# Designing a minibinder against bacterial dUTPase

An exposed β-strand poses a double chemical problem: a partner must satisfy its backbone hydrogen bonds while fitting the nonpolar and charged side chains around it. Here the strand belonged to a bacterial deoxyuridine 5'-triphosphate nucleotidohydrolase (dUTPase), and the partner was a 71-residue minibinder. All structures and effects on binding below were computed predictions, plausible but not measured.

Target sequence: MSQAASGMDLYAAVDSETVVERNEVILIPTGIFIALPLGYEAQVRPRSGLALKHGITIVNSPGTIDSDYRGEIGIILCNQGKGKFVVERGMRIAQLVVQPVIHAELEEVEELEDTHRGEGGFGHTGH

Starting binder: MVRYKVNDDGNYVIYEVEDDDDPLIRYITIYNDDDEELVKILFRFRDEDTLDMFMSWFEDLMEELGAEVIE

Predicted structure:
């Protein structure tokens, strides 16, 4: 079932050709808003081809979209390459991966006298 | 409403695309091969161009995966 939750391409929804100069950080809109059910999150992941071929990174985008986020999905790019990089409308710039979130329920308890041991609750007649 | 059946080595997944009264909203629901809903995602698009671009990509992806359109 490897394709059941496969990533979805995110495309640049810029109004016109957008130039990203060397060392420039820019927000690229995707024009997409999502609502995830409880227990799910989405992650924005970089496309390795952009990093290898053009020196483009996604800055400050851990890419986590919680189930209560309703804003536009935006991609923060940084051009660490040697020359300018041009973002055209419809260019694939990132990937969105939707996946379930499993929370371990951690319960911090005070020490239980009957579980500390060797004697547990059985070692004392008043437990 | 359009459903795509994608086969994967003897199993399958169903992708269901539904419209909304708001023309810029689509739902994509994923079902396993026991017809159990795995997830339902609401997508809202800024404008028709963005919606068309995304849906064209989605349809191309379904074709790449060899999906069968079902009712």
């Amino acid at each position: 079932m490897s394709q059941a939750a496969s990533g979805m391409d995110l495309y640049a929804a810029v109004d016109s050709e957008t130039v990203v100069e060397r060392n420039e950080v820019i927000l690229i809109p995707t024009g997409i808003f999502i609502a995830l059910p409880l227990g799910y999150e989405a992650q924005v992941r970089p496309r390795s081809g952009l990093a290898l071929k053009h020196g483009i990174t996604i800055v400050n985008s851990p890419g986590t979209i919680d189930s209560d986020y309703r804003g536009e999905i935006g991609i923060i790019l940084c051009n660490q390459g040697k020359g300018k990089f041009v973002v055209e409308r419809g260019m694939r710039i990132a990937q969105l991966v939707v996946q379930p979130v499993i929370h371990a329920e951690l319960e911090e308890v005070e020490e239980l006298e009957d579980t500390h041991r060797g004697e547990g609750g059985f070692g004392h007649t008043g437990h | 409403m359009v459903r795509y059946k994608v086969n994967d080595d003897g199993n399958y997944v169903i992708y269901e695309v539904e419209d909304d009264d708001d023309p810029l909203i689509r739902y994509i629901t994923i079902y396993n091969d026991d017809d159990e809903e795995l997830v339902k995602i609401l997508f809202r698009f800024r404008d028709e161009d963005t919606l068309d671009m995304f849906m064209s990509w989605f349809e191309d992806l379904m074709e790449e995966l060899g999906a069968e359109v079902i009712e």

In the starting model, the binder's fourth strand and the following loop paired with the target backbone, joining binder L42, R44 and R46 to target A35, F33 and G31, respectively. The binder's helix lay against target M8, Y11 and I32. Each mutant was made from the best binder so far, the incumbent, and compared with it.

1. Y15L+M53G lowered the predicted affinity. Binder Y15, on the second strand, had grazed target Q3 and A4, while M53, on the binder's helix, had rested against target Y11 and G90. Glycine offers no side chain for such packing, but the mutant could not be placed reliably on the target, and either mutation could have been responsible.

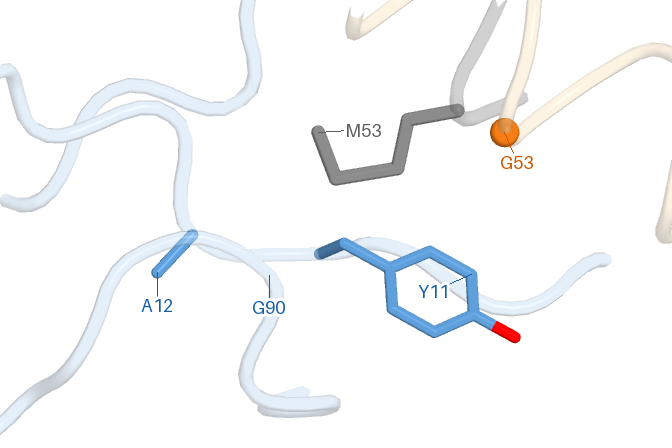
M53G beside target Y11, A12 and G90, with the old side chain in gray, the new residue in orange and target residues in blue. Here and below, any dashes link polar atoms that lie close in one sampled model; the description keeps to bonds found in a majority of the models.

2. V39W+M53I seemed to hurt binding in the model. On the binder's fourth strand, tryptophan kept valine's contact with target Y40 but exchanged target P37 for V98. The shorter, branched isoleucine at 53 reached target Y11 but no longer G90, and binder L42 stopped packing against target A35. Either change of shape may have spoiled the fit.

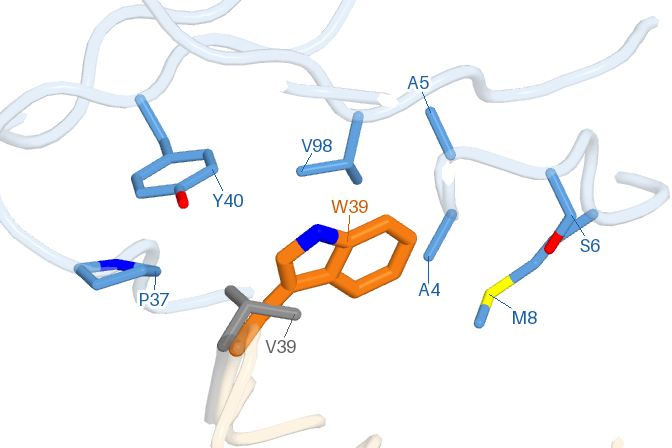
V39W among target residues including P37, Y40 and V98.

3. With N11S+L65M, the complex was predicted to be about as stable as before. Binder position 11, on the second strand, had no lasting target contact in either form. Methionine at helix position 65 only brushed target A5, and the starting design remained the incumbent.

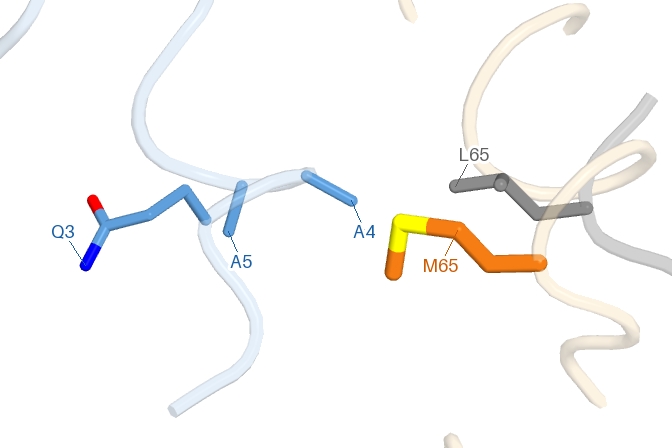
L65M near target Q3, A4 and A5.

4. Predicted binding after Y15F was worse than that of the incumbent. Removing the tyrosine hydroxyl ended the light contact with target Q3 and A4. This suggested that the hydroxyl was useful, although so faint a contact hardly explained the loss.

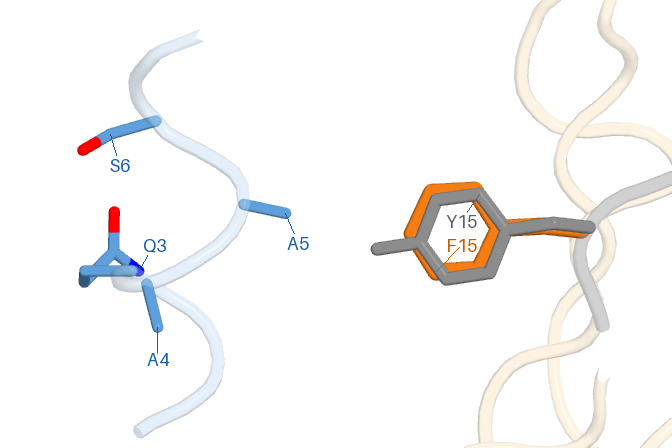
Y15F near target Q3, A4, A5 and S6.

5. According to the prediction, D9N+T50I bound better than the incumbent. Threonine at helix position 50 had touched target G31, and the larger, nonpolar isoleucine covered target A13 as well. Binder R46 also gained a salt bridge to target E72, while binder loop position 9 made no persistent contact before or after. Added nonpolar burial was a likely cause, though neither mutation was tested alone. Both were carried forward.

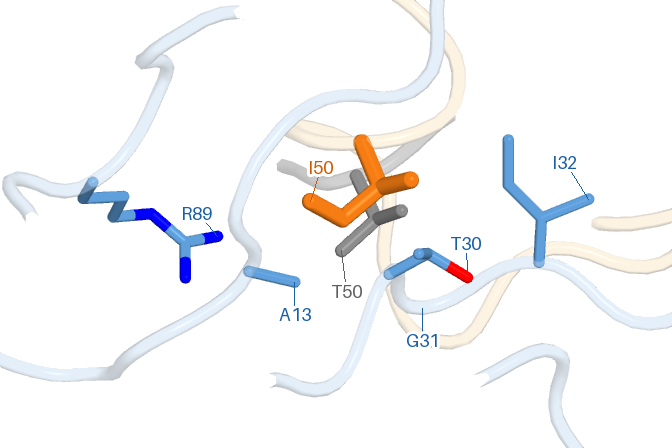
T50I with target A13, T30, G31, I32 and R89.

6. Following E64S+E71N, the target was expected to be bound about as well as by the incumbent. Two negative charges were removed, from the binder's helix and its last residue, but neither position engaged the target in either form. The mutations were not kept.

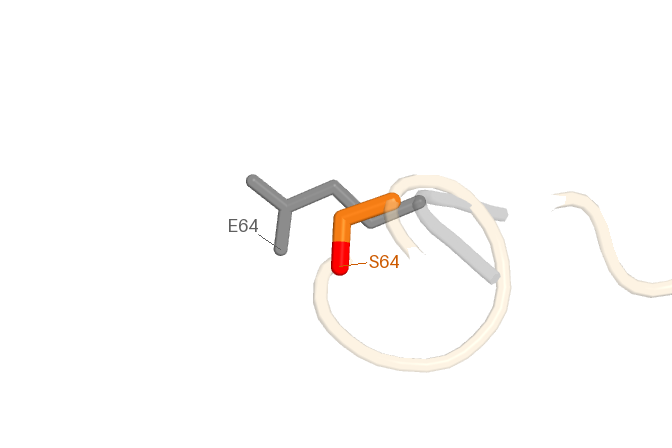
E64S, with no target residue near enough to draw.

7. F43L+I50N sharply lowered the predicted affinity. Binder F43, on the fourth strand, had nestled against target M8 and I34, and binder I50 against target A13 and G31. The mutant had no dependable modelled position. Shrinking the aromatic side chain and putting an amide on a nonpolar patch could each have weakened the interface, but their shares could not be separated.

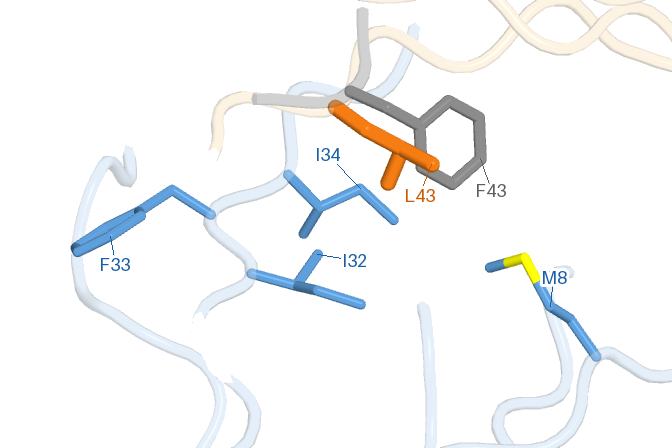
F43L beside target M8, I32, F33 and I34.

8. R44Q+F45K, both on the fourth strand, seemed to hurt modelled binding badly. Glutamine still lay against target F33 but lacked the backbone hydrogen bond to it, and lysine lost phenylalanine's contact with target I32. The binder shifted: its K40 bonded to the backbone of target A35, its L38 lost a hydrogen bond to target Y40, and its V39 moved from target P37 and Y40 to L36. A charge facing nonpolar target I32 plausibly upset the pairing, though F45K was not isolated.

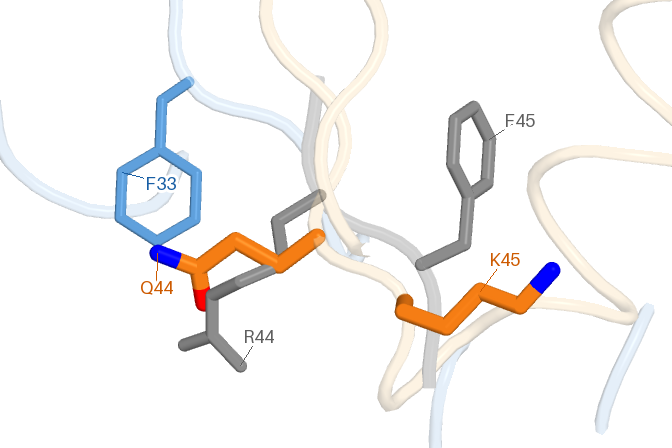
R44Q+F45K near target F33, with the old binder laid onto the new pose.

9. With W57G, the complex was predicted to be far more stable. This helix tryptophan had touched target G7, M8, D9 and Y11 and hydrogen-bonded to D9, whereas glycine merely skimmed Y11. However, binder F58 now reached target M8, and binder M53 regained contact with target Y11. The bulky ring may have kept its neighbours from settling, so that a residue rich in contacts was nonetheless an obstacle. W57G joined D9N+T50I in the incumbent.

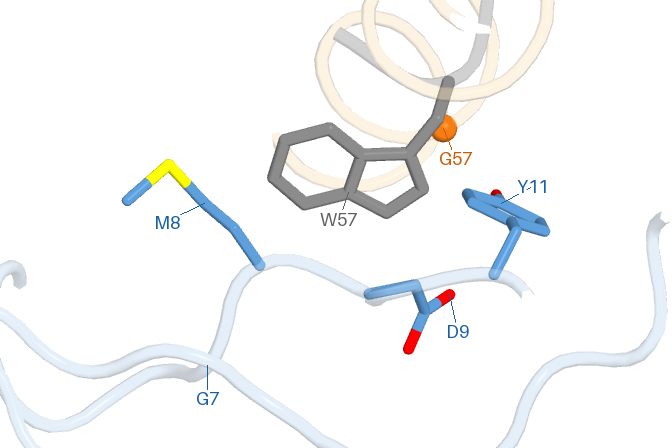
W57G beside target G7, M8, D9 and Y11.

10. Computed binding after E64S was on par with that of the new incumbent. Neither glutamate nor serine at this helix position held on to the target. Binder L65 lost its contact with target Q3 at no evident cost.

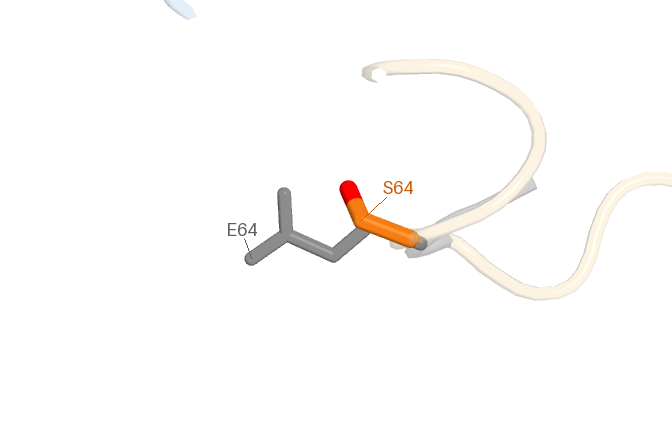
E64S, with no target residue within drawing range.

11. According to the prediction, E48Y bound much as the incumbent did. Like the glutamate before it, the aromatic ring near the start of the helix found no target surface to cover. Binder L65 again let go of target Q3.

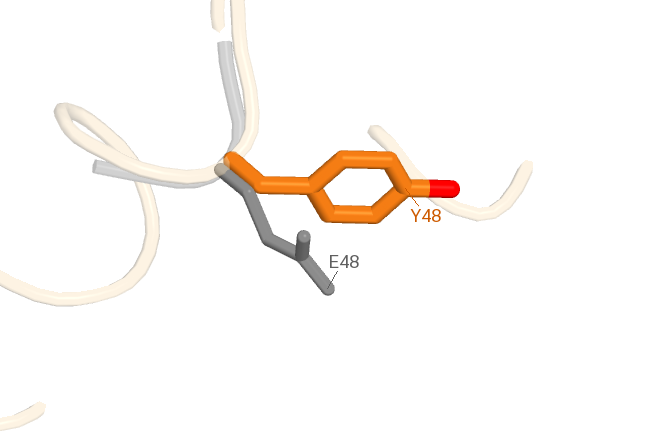
E48Y, with no target residue close enough to show.

12. Following D49E, the target was expected to be held about as well as before. Both aspartate and glutamate at this helix position formed a salt bridge with target R89, whose flexible side chain presumably accommodated the extra methylene.

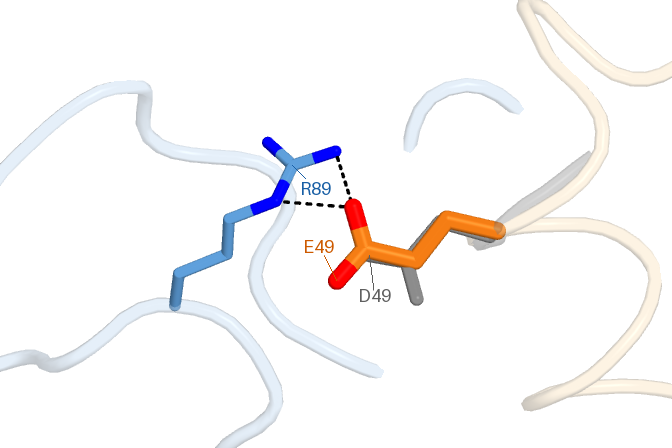
D49E beside target R89.

13. E63K left the predicted affinity essentially unchanged. The charge reversal fell on a helix position with no stable target contact before or after. The contact between binder L65 and target Q3 lapsed here too.

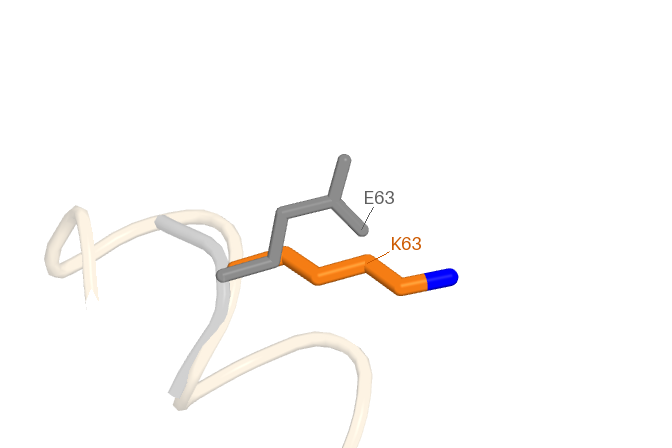
E63K, with no target residue near enough to appear.

14. L61H seemed neutral for binding in the model. Leucine on the helix had leaned on target M8, and histidine instead hydrogen-bonded to target S6. The polar interaction may have offset the lost nonpolar one.

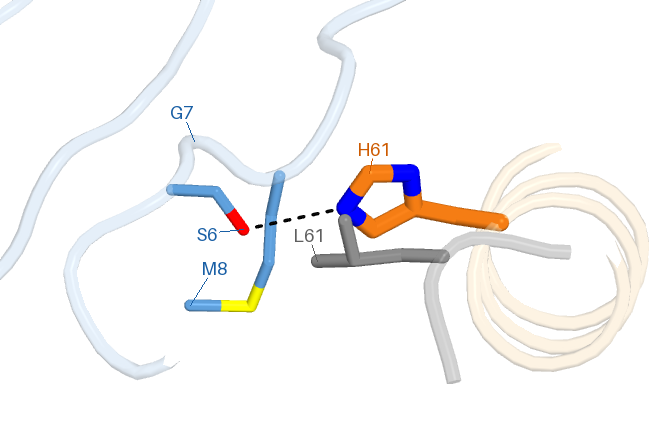
L61H near target S6, G7 and M8.

15. With L61M, the complex was computed to be about as stable as before. Methionine, similar to leucine in size and nonpolar character, preserved the contact with target M8 and offered no advantage.

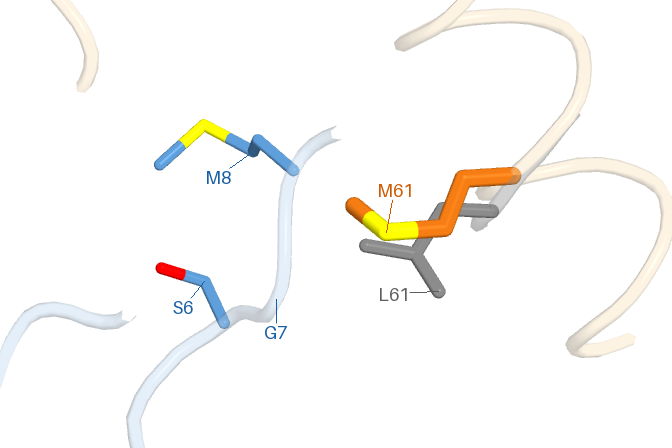
L61M near target S6, G7 and M8.

16. Predicted binding after D49E+M53R matched that of the incumbent. Glutamate kept the salt bridge to target R89, and arginine lay against target Y11 and G90, its long aliphatic stem probably standing in for methionine. Binder I41 and L42 gained packing against target I34 and A35, respectively, without net benefit.

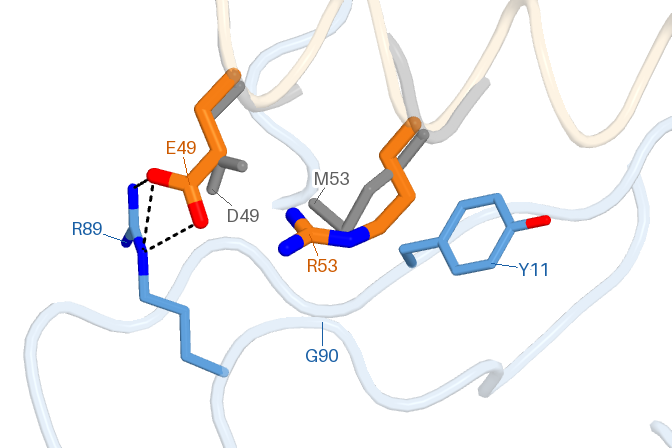
D49E+M53R with target Y11, R89 and G90.

17. According to the prediction, M53R+E64S bound no differently from the incumbent. Arginine again covered target Y11 and G90, now with a backbone hydrogen bond to Y11, while binder position 64 stayed out of contact. The gains at binder I41 and L42 recurred, and binder L65 left target Q3. An extra hydrogen bond thus did not guarantee improvement.

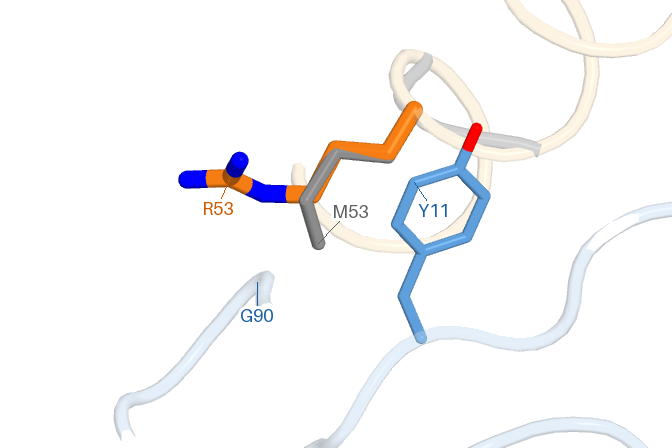
M53R beside target Y11 and G90.

18. Following N7P+D49E, the target was expected to be bound about as well as by the incumbent. Proline often disturbs strands, but it was tolerated at position 7 of the binder's first strand, which made no regular target contact. The salt bridge to target R89 persisted, and binder I30 came to touch target A4.

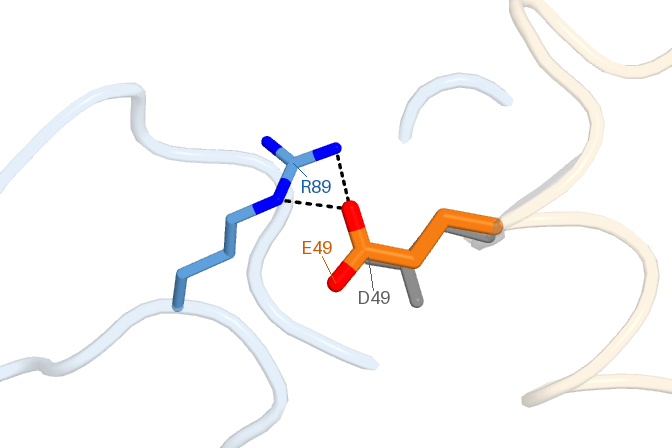
D49E next to target R89.

19. R44K+R46K left the predicted affinity about the same. Lysine at 44 kept the backbone hydrogen bond to target F33 but lost the packing. Lysine at 46 kept its backbone bond and packing with target G31, but gave up the hydrogen bond to target A13 and the salt bridge to target E72. It also avoided the like charge of target R89, which may have compensated. Binder L65 lost target Q3. Backbone pairing appeared to matter more here than the arginine side chains.

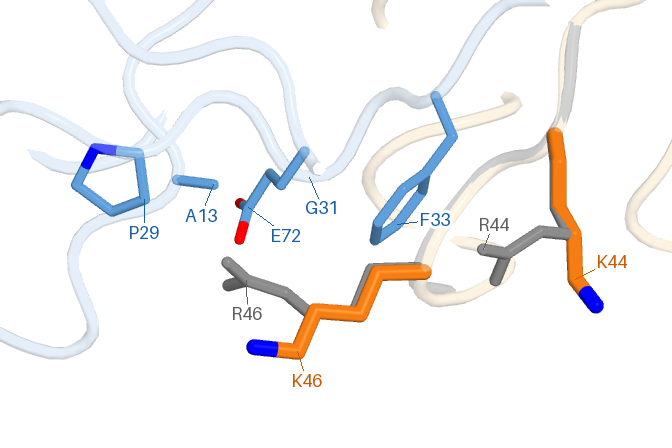
R44K+R46K with target A13, P29, G31, F33 and E72.

The best design overall carried D9N+T50I+W57G. It was predicted to bind far better than the starting binder, with a confidently modelled interface.

Final binder: MVRYKVNDNGNYVIYEVEDDDDPLIRYITIYNDDDEELVKILFRFRDEDILDMFMSGFEDLMEELGAEVIE

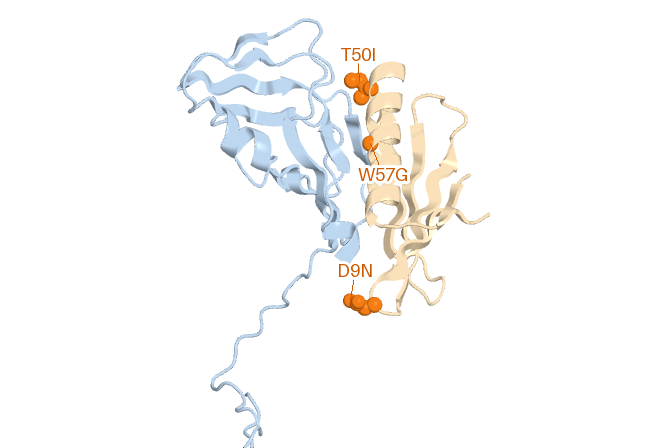
The whole final complex, with the target in pale blue, the binder in pale orange and side chains that differ from the start as orange spheres.

The predictions favored a binder whose positions 42, 44 and 46 paired with the backbone of target A35, F33 and G31. Nonpolar side chains lined that strand: V39 against target P37 and Y40, I41 against target L36 and V98, and aromatic F43 and F45 over target M8, I32 and I34. On the binder's helix, they favored a nonpolar residue at 50, a long side chain such as methionine or arginine at 53, and glycine over tryptophan at 57, with binder F54 and F58 reaching target M8. Acidic residues at binder 47 and 49 met target R89, and binder 61 accepted leucine, methionine or histidine.

The changes to avoid were tryptophan at binder 57 and loss of the binder's Y15 hydroxyl. On the weaker evidence of paired mutations, the predictions also disfavored polar residues at binder 45 or 50, shorter side chains at 43 or 53, and tryptophan at 39. Changing the charge at helix positions that did not contact the target brought no predicted gain.